# Binding the edge of a WD40 β-sheet with a minibinder

The surface covered by this 69-residue minibinder is a patch of β-sheet at the C-terminal end of the target sequence. It offers a strand edge, whose backbone is available for hydrogen bonds, and an adjoining face rich in valine, isoleucine and threonine. The target is a WD40 repeat domain-containing protein from unclassified Leptolyngbyaceae, and the sequence may represent just one domain.

Target sequence: MGEPGGHKDVVSAVTFSSDGQQLASASWDKSVKLWNAATGQLLQTFQGHGDRVTTVTFIDEQAIASASLDNTVKIWNAQTGQSLQNIAAHSDWVLSVTAQPSAQTLVSSSSDATIKVWR

Starting binder: MVEIRVDREENAIIITVEGDLDEESASEILDRADRKAERYLKDPPRAVIEITFKGGKPNFDPAFLLARQ

The predicted pose of the binder on its target:
Amino acid sequence: MGEPGGHKDVVSAVTFSSDGQQLASASWDKSVKLWNAATGQLLQTFQGHGDRVTTVTFIDEQAIASASLDNTVKIWNAQTGQSLQNIAAHSDWVLSVTAQPSAQTLVSSSSDATIKVWR
Amino acid sequence: MVEIRVDREENAIIITVEGDLDEESASEILDRADRKAERYLKDPPRAVIEITFKGGKPNFDPAFLLARQ
């Protein structure tokens, strides 16, 4: 799981894609990175969060969601690195995000004392 | 104490919980919220279901809520 030359601060979360071929990482350096799981090659870096990234999850093989202390959830195109959506999800730190693509559902939780279910 | 409110302007179901919420109660409340959303909100896009805790916390992993659909 080592990522030489990767993140510049604490790696807060690491998760595999459902097919096991990709690995996504979230970091306090405000970035999300995507890696080839077999080779360790860096495939993408997602920049744009304004504060530490707390969690990352795959929506599917083409999209990634990330949660941040900047109070947002962001959706990224895994192939191009482009931001697909910026969700002003909460009024305080977003602590977690998780997804179920088959139900088109995201769940986020926050220091603002809420859990939100996005359908 | 649980209150469920329909907010048509935000296309949302708002759940306010006083005290802690366990998995069984969360499942029951989310079922009720989903039925209200189907009855009273625009579909699609589906609304957000917001669970607000006042003086308590979830006694479950939020990922548990994904299994409801």

At the start, the binder's third strand lies along the sheet edge, with Ile49, Ile51 and Phe53 making backbone hydrogen bonds to target Val117, Ile115 and Ala113, respectively. The binder's second helix covers the face around target Val107, and Asp34 in its first helix forms a salt bridge with target Arg119. All structures and binding outcomes described here are computed, not measured.

## 1. I49V

Binder Ile49, in the third strand, pairs through its backbone with target Val117. With valine in its place, the design ranks far lower than the starting binder.

No reliable bound arrangement emerges. Valine suits β-strands and can make the same backbone bonds, so the missing methyl group may matter for packing, either within the binder or against the target.

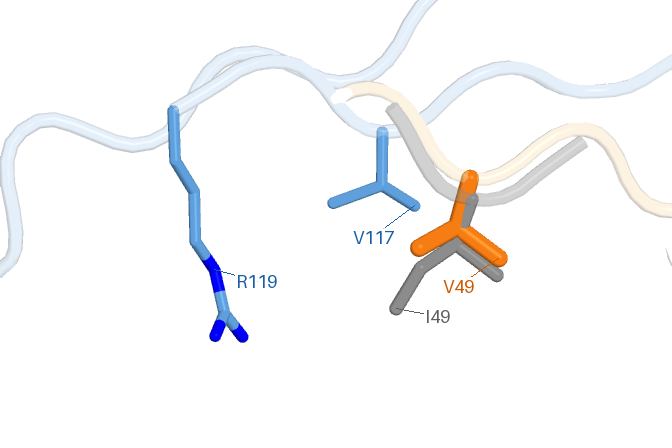
I49V beside target Val117 and Arg119, with the old side chain in gray, the new one in orange and target residues in blue. In every panel, a dashed line is a polar contact in that particular model; only those that persist from model to model count as bonds in the text.

## 2. R46S and F53S

Binder Arg46, in a loop, rests against target Arg119, while Phe53 bonds to the backbone of target Ala113 and covers Ile115. Replacing both with serine is predicted to be severely damaging.

The binder no longer has a well-defined position. Losing the aromatic cover over target Ile115 is a plausible cause, but the effects of the two replacements cannot be separated.

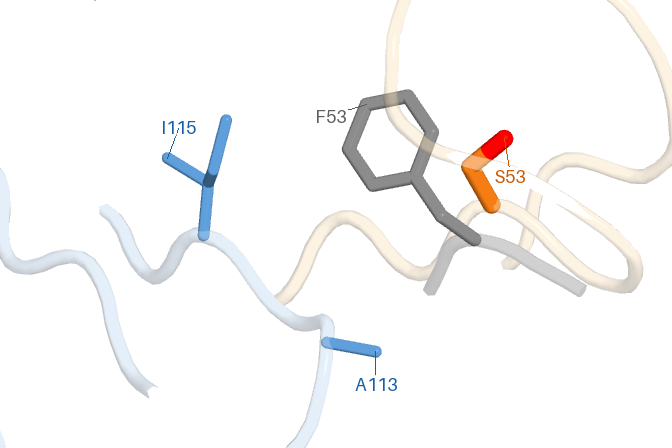
F53S with target Ala113 and Ile115.

## 3. L66Y

Leu66, on the binder's second helix, sits among target Thr98, Ala99, Gln100, Thr105 and Val107. The design with tyrosine here scores far below the starting binder, which remains the best design so far.

The complex is too uncertain to assign new contacts. Since leucine is already closely surrounded, a longer, rigid ring probably cannot fit without displacing the helix.

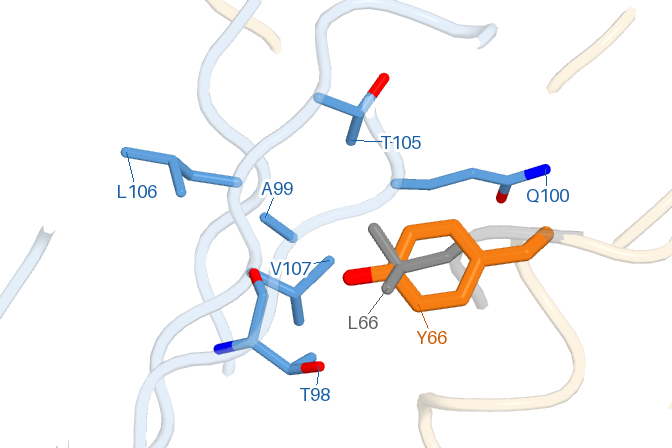
L66Y among target Thr98, Ala99, Gln100, Thr105, Leu106 and Val107.

## 4. I51F and T52I

In the binder's third strand, Ile51 pairs with the backbone of target Ile115, and Thr52 lies against target Thr114. With phenylalanine and isoleucine at these positions, the binder is predicted to bind more tightly, and both replacements are carried forward.

Phe51 and Ile52 keep their predecessors' contacts. Elsewhere, binder Ala47 gains a backbone hydrogen bond with target Arg119, while Glu50 loses touch with target Thr114. Neighbouring side chains point to opposite faces of a strand, so the pair may improve packing on either side and help the strand pairing extend. Neither can be credited alone.

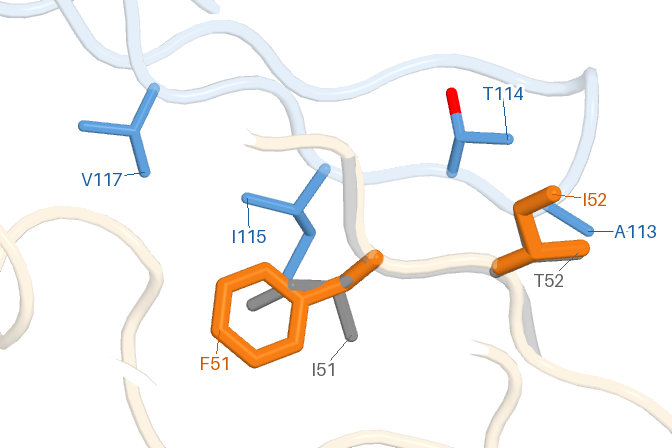
I51F and T52I alongside target Ala113, Thr114, Ile115 and Val117.

## 5. L30R

Leu30, in the binder's first helix, only grazes target Arg119. An arginine here ranks worse than the best design so far.

The replacement brings a positive charge close to that of target Arg119. Repulsion is the likely penalty, especially beside a residue that the binder engages with the negative charge of Asp34.

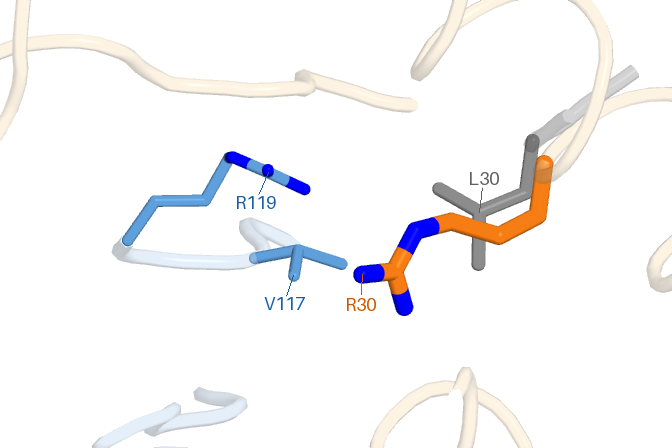
L30R near target Val117 and Arg119.

## 6. A63L and L65A

On the binder's second helix, Ala63 makes marginal contact with target Thr98, and Leu65 leans on target Val117. Exchanging the two side chains gives a design predicted to bind far more weakly.

No dependable binding mode is found. The composition is unchanged, but the bulk has moved around the helix. This could uncover target Val117, crowd Thr98, or do both.

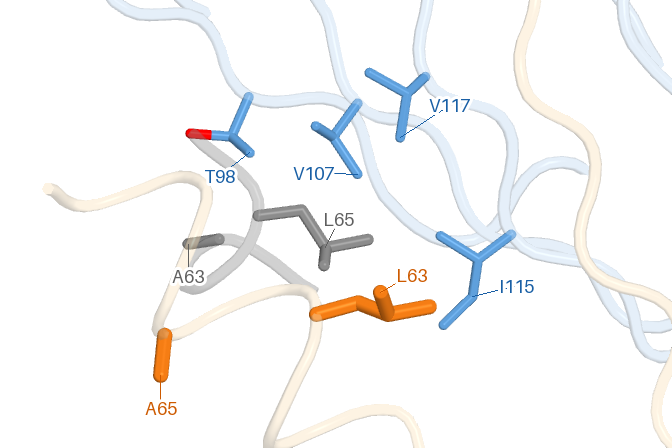
L65A and A63L, overlaid on the earlier design's pose, with target Thr98, Val107, Ile115 and Val117.

## 7. S25L and F51I

Binder Ser25, in the first helix, has no lasting contact with the target, whereas Phe51 pairs with the backbone of target Ile115. Changing the former to leucine and returning the latter to isoleucine ranks far worse.

The binder cannot be placed with any certainty. It is tempting to conclude that Phe51 is essential, but the starting binder docks with isoleucine there. Isoleucine might fit poorly beside the new Ile52, or Leu25 might disturb the fold; the contacts do not settle it.

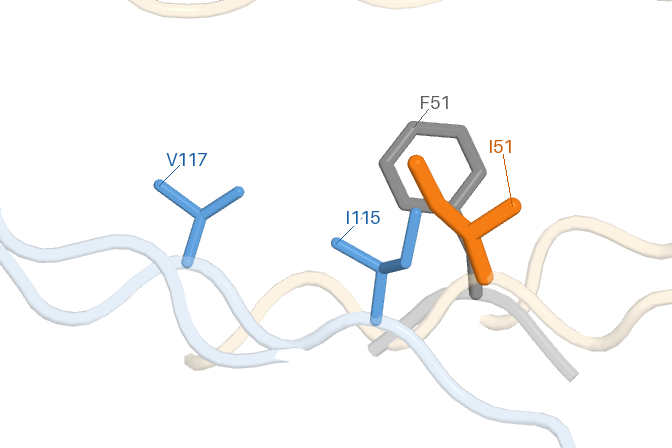
F51I next to target Ile115 and Val117.

## 8. L66A

In the best design so far, binder Leu66 touches target Thr98, Ala99, Gln100, Thr105, Leu106 and Val107. Trimming it to alanine is predicted to be advantageous, and the replacement is kept.

Ala66 reaches only target Thr98 and Val107, but binder Ala63 now settles against Thr98 as well. A small side chain probably lets the helix sit more snugly on the sheet, which also fits the poor result with tyrosine. A residue that touches more of the target is not necessarily a better fit.

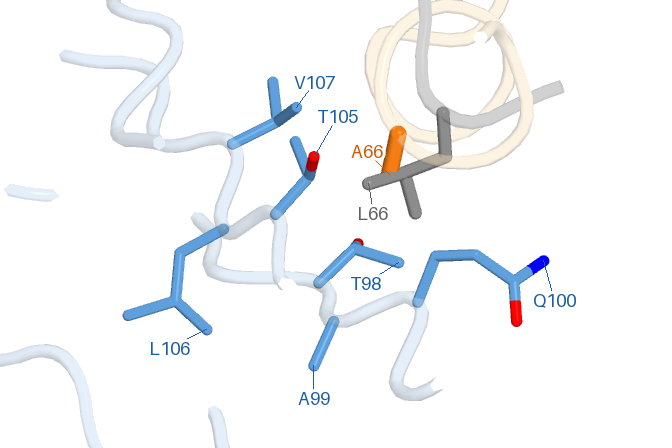
L66A with target Thr98, Ala99, Gln100, Thr105, Leu106 and Val107.

## 9. L30Y

Binder Leu30 lies just within reach of target Val117 and Arg119. The tyrosine version scores above the best design so far and takes its place.

Tyr30 rests on target Val117 and hydrogen-bonds to Arg119. The backbone of binder Pro44 also gains a hydrogen bond to that arginine, while Val48 loses contact with target Lys116. Tyrosine seems to suit this mixed patch by offering a ring to the valine and an uncharged polar group to the arginine, without the repulsion expected of Arg30.

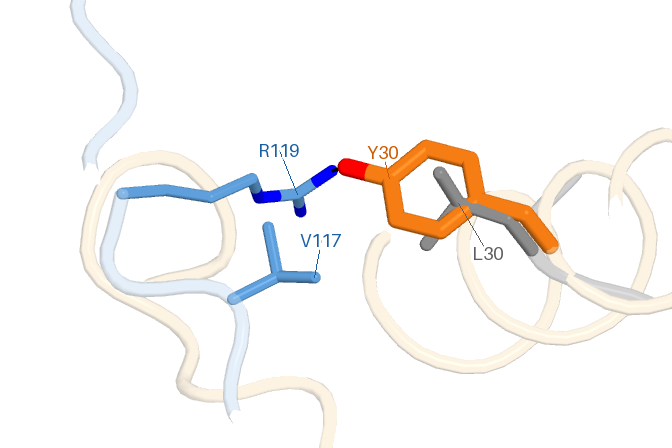
L30Y beside target Val117 and Arg119.

## 10. P62L

Pro62, early in the binder's second helix, sits against target Ile115. Leucine at this position is predicted to be highly damaging.

The model gives no trustworthy complex. Proline is compact and restricts the backbone, so it may both shape the start of the helix and fit a space too small for leucine.

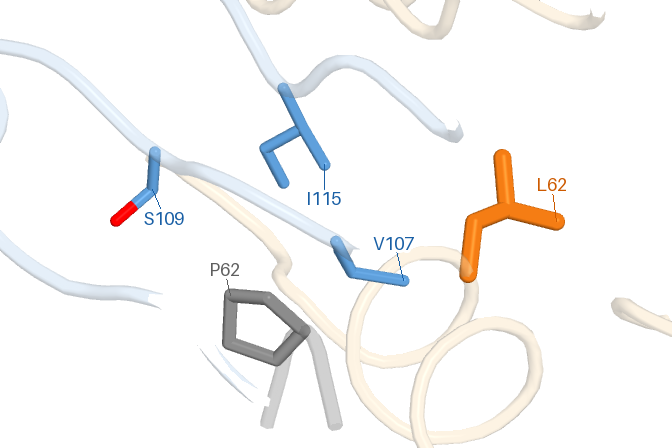
P62L, overlaid on the earlier design's pose, with target Val107, Ser109 and Ile115.

## 11. P45E and Q69F

Binder Pro45, in a loop, brushes target Arg119, and the terminal Gln69 contacts target Ala103. With glutamate and phenylalanine, respectively, the design ranks lower and is set aside.

Glu45 remains at the fringe of target Arg119, and Phe69 finds no stable partner, although binder Val48 regains target Lys116. The lost contact with Ala103 suggests that position 69 is responsible, but this pair alone cannot establish that.

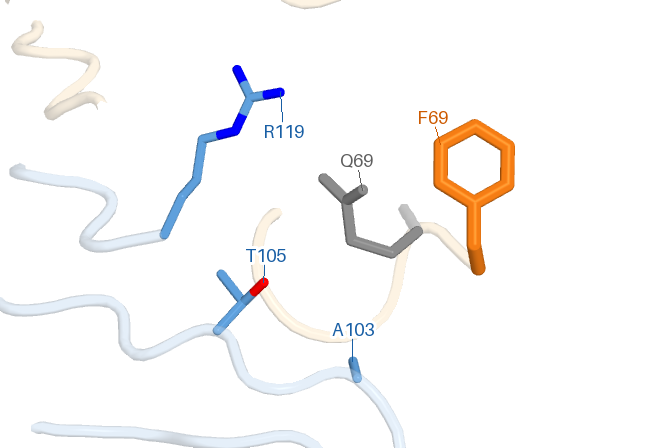
Q69F with target Ala103, Thr105 and Arg119.

## 12. Q69F

Here binder Gln69, the neighbour of target Ala103, becomes phenylalanine with no accompanying change. The result scores far below the best design so far.

Phe69 makes only glancing contact with target Ser102. Distant contacts shift too: binder Arg46, Val48 and Phe51 pick up target Trp118, Lys116 and Ile115, respectively, but Pro44 loses its bond to target Arg119 and Ile49 its packing against target Val117. The ring appears to be a poor substitute for glutamine, perhaps altering how the whole binder sits.

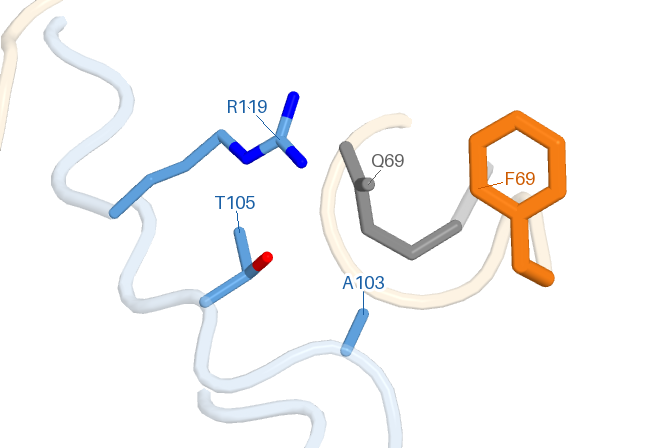
Q69F as a single replacement, with target Ala103, Thr105 and Arg119.

## 13. P45E

Binder Pro45, at the periphery of target Arg119, now becomes glutamate on its own. The replacement is predicted to be tolerated, ranking about level with the best design so far, and is not adopted.

Glu45 forms no salt bridge and still hardly reaches the arginine, though binder Ile49 gains contact with it. Opposite charges presumably help only when geometry brings them together. This result also supports Q69F as the liability in design 11.

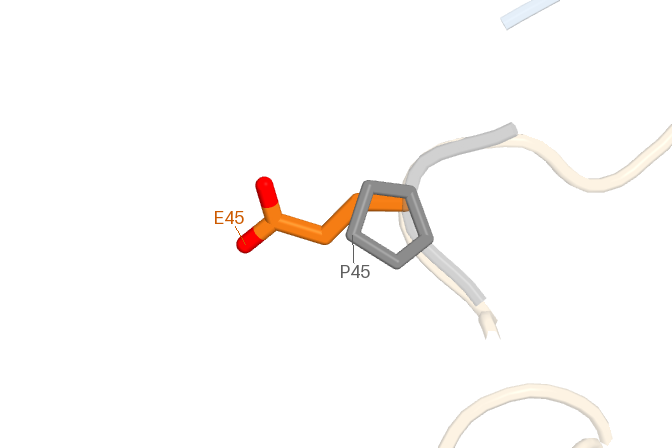
P45E, with no target residue close enough to be drawn.

## 14. R39E

Arg39, in the binder's first helix, has no persistent contact with the target. Reversing its charge with glutamate leaves the ranking essentially unchanged, so arginine stays.

Glu39 does not engage the target either. The charge probably matters little because this position lies outside the interface.

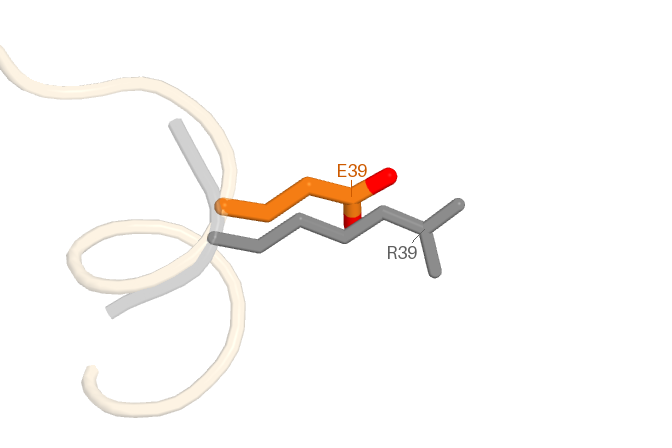
R39E, with no target residue near enough to appear.

## 15. V48M and P62L

Binder Val48, in the third strand, touches target Trp118, and Pro62 helps cover target Ile115. The design with methionine and leucine at these positions is predicted to bind much more weakly.

Met48 spans target Lys116 and Trp118, but Leu62 has no steady hold on the target. Binder Ala63 and Leu65 lose target Thr98 and Val117, and Ala47 loses its backbone pairing with target Arg119. Since P62L is also damaging alone, an unseated second helix is the likeliest explanation.

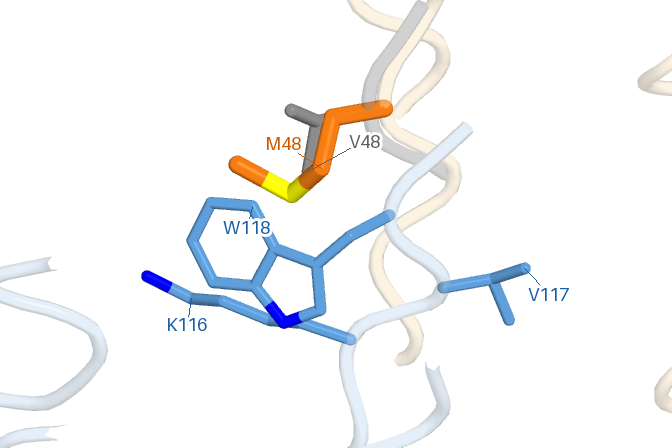
V48M beside target Lys116, Val117 and Trp118.

## 16. V48M and Q69F

This design changes binder Val48, next to target Trp118, to methionine, and Gln69, next to target Ala103, to phenylalanine. It ranks worse than the best design so far, and neither replacement is kept.

Met48 again reaches target Lys116 and Trp118, while Phe69 lies against target Thr105 instead of Ala103. Binder Ala47 still hydrogen-bonds to target Arg119, but no longer backbone to backbone. The drop is smaller than with Q69F alone, so methionine may compensate in part. However, the otherwise neutral P45E softens the drop too, which makes that inference uncertain.

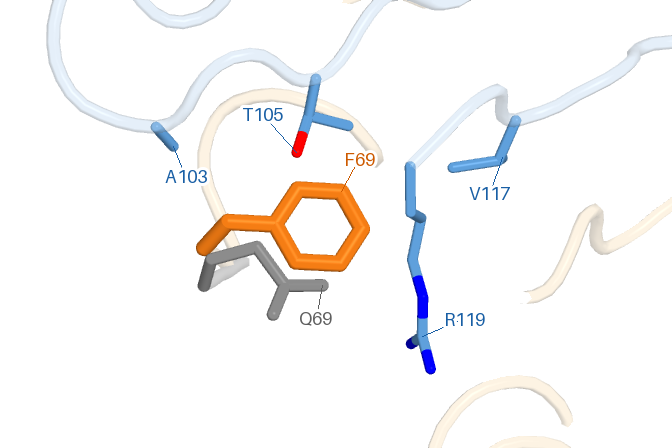
Q69F with target Ala103, Thr105, Val117 and Arg119.

## What this target wants from a binder

The best design overall is design 9, which carries L30Y, I51F, T52I and L66A. It ranks far higher than the starting binder, and its interface is predicted with confidence.

Final binder: MVEIRVDREENAIIITVEGDLDEESASEIYDRADRKAERYLKDPPRAVIEFIFKGGKPNFDPAFLAARQ

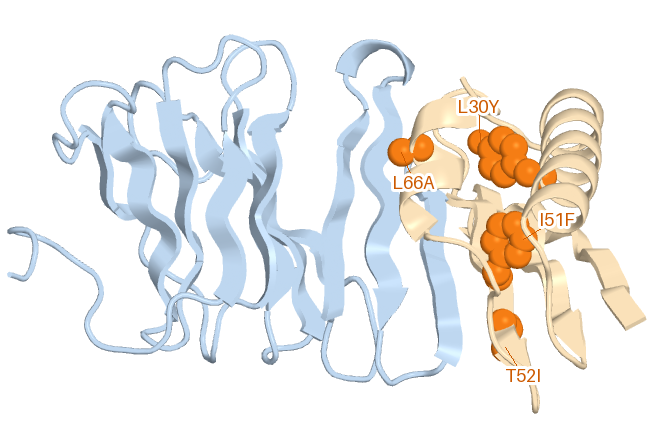
The whole final complex, with the target in pale blue, the binder in pale orange and the side chains changed from the start as orange spheres.

The predictions favor a binder that extends the target's sheet, pairing Ala47, Ile49, Phe51 and Phe53 with the backbone of target Arg119, Val117, Ile115 and Ala113. Substantial hydrophobic side chains suit this strand: isoleucine over valine at 49, Phe51 together with Ile52, and probably phenylalanine at 53.

On the sheet face, they favor nonpolar cover of the appropriate size. Binder Phe53, Pro58, Phe60 and Pro62 surround target Ile115, Leu65 meets target Val117, and the small Ala63 and Ala66 fit against target Thr98 and Val107. At the margins, target Arg119 is served by the negative charge of binder Asp34 and hydrogen bonds from Tyr30 and the Pro44 backbone, while Gln69 rests on target Ala103.

The predictions argue against a positive charge at binder position 30, leucine at 62, bulk at 66 and phenylalanine at 69. Glutamate at 39 or 45 brings no predicted gain.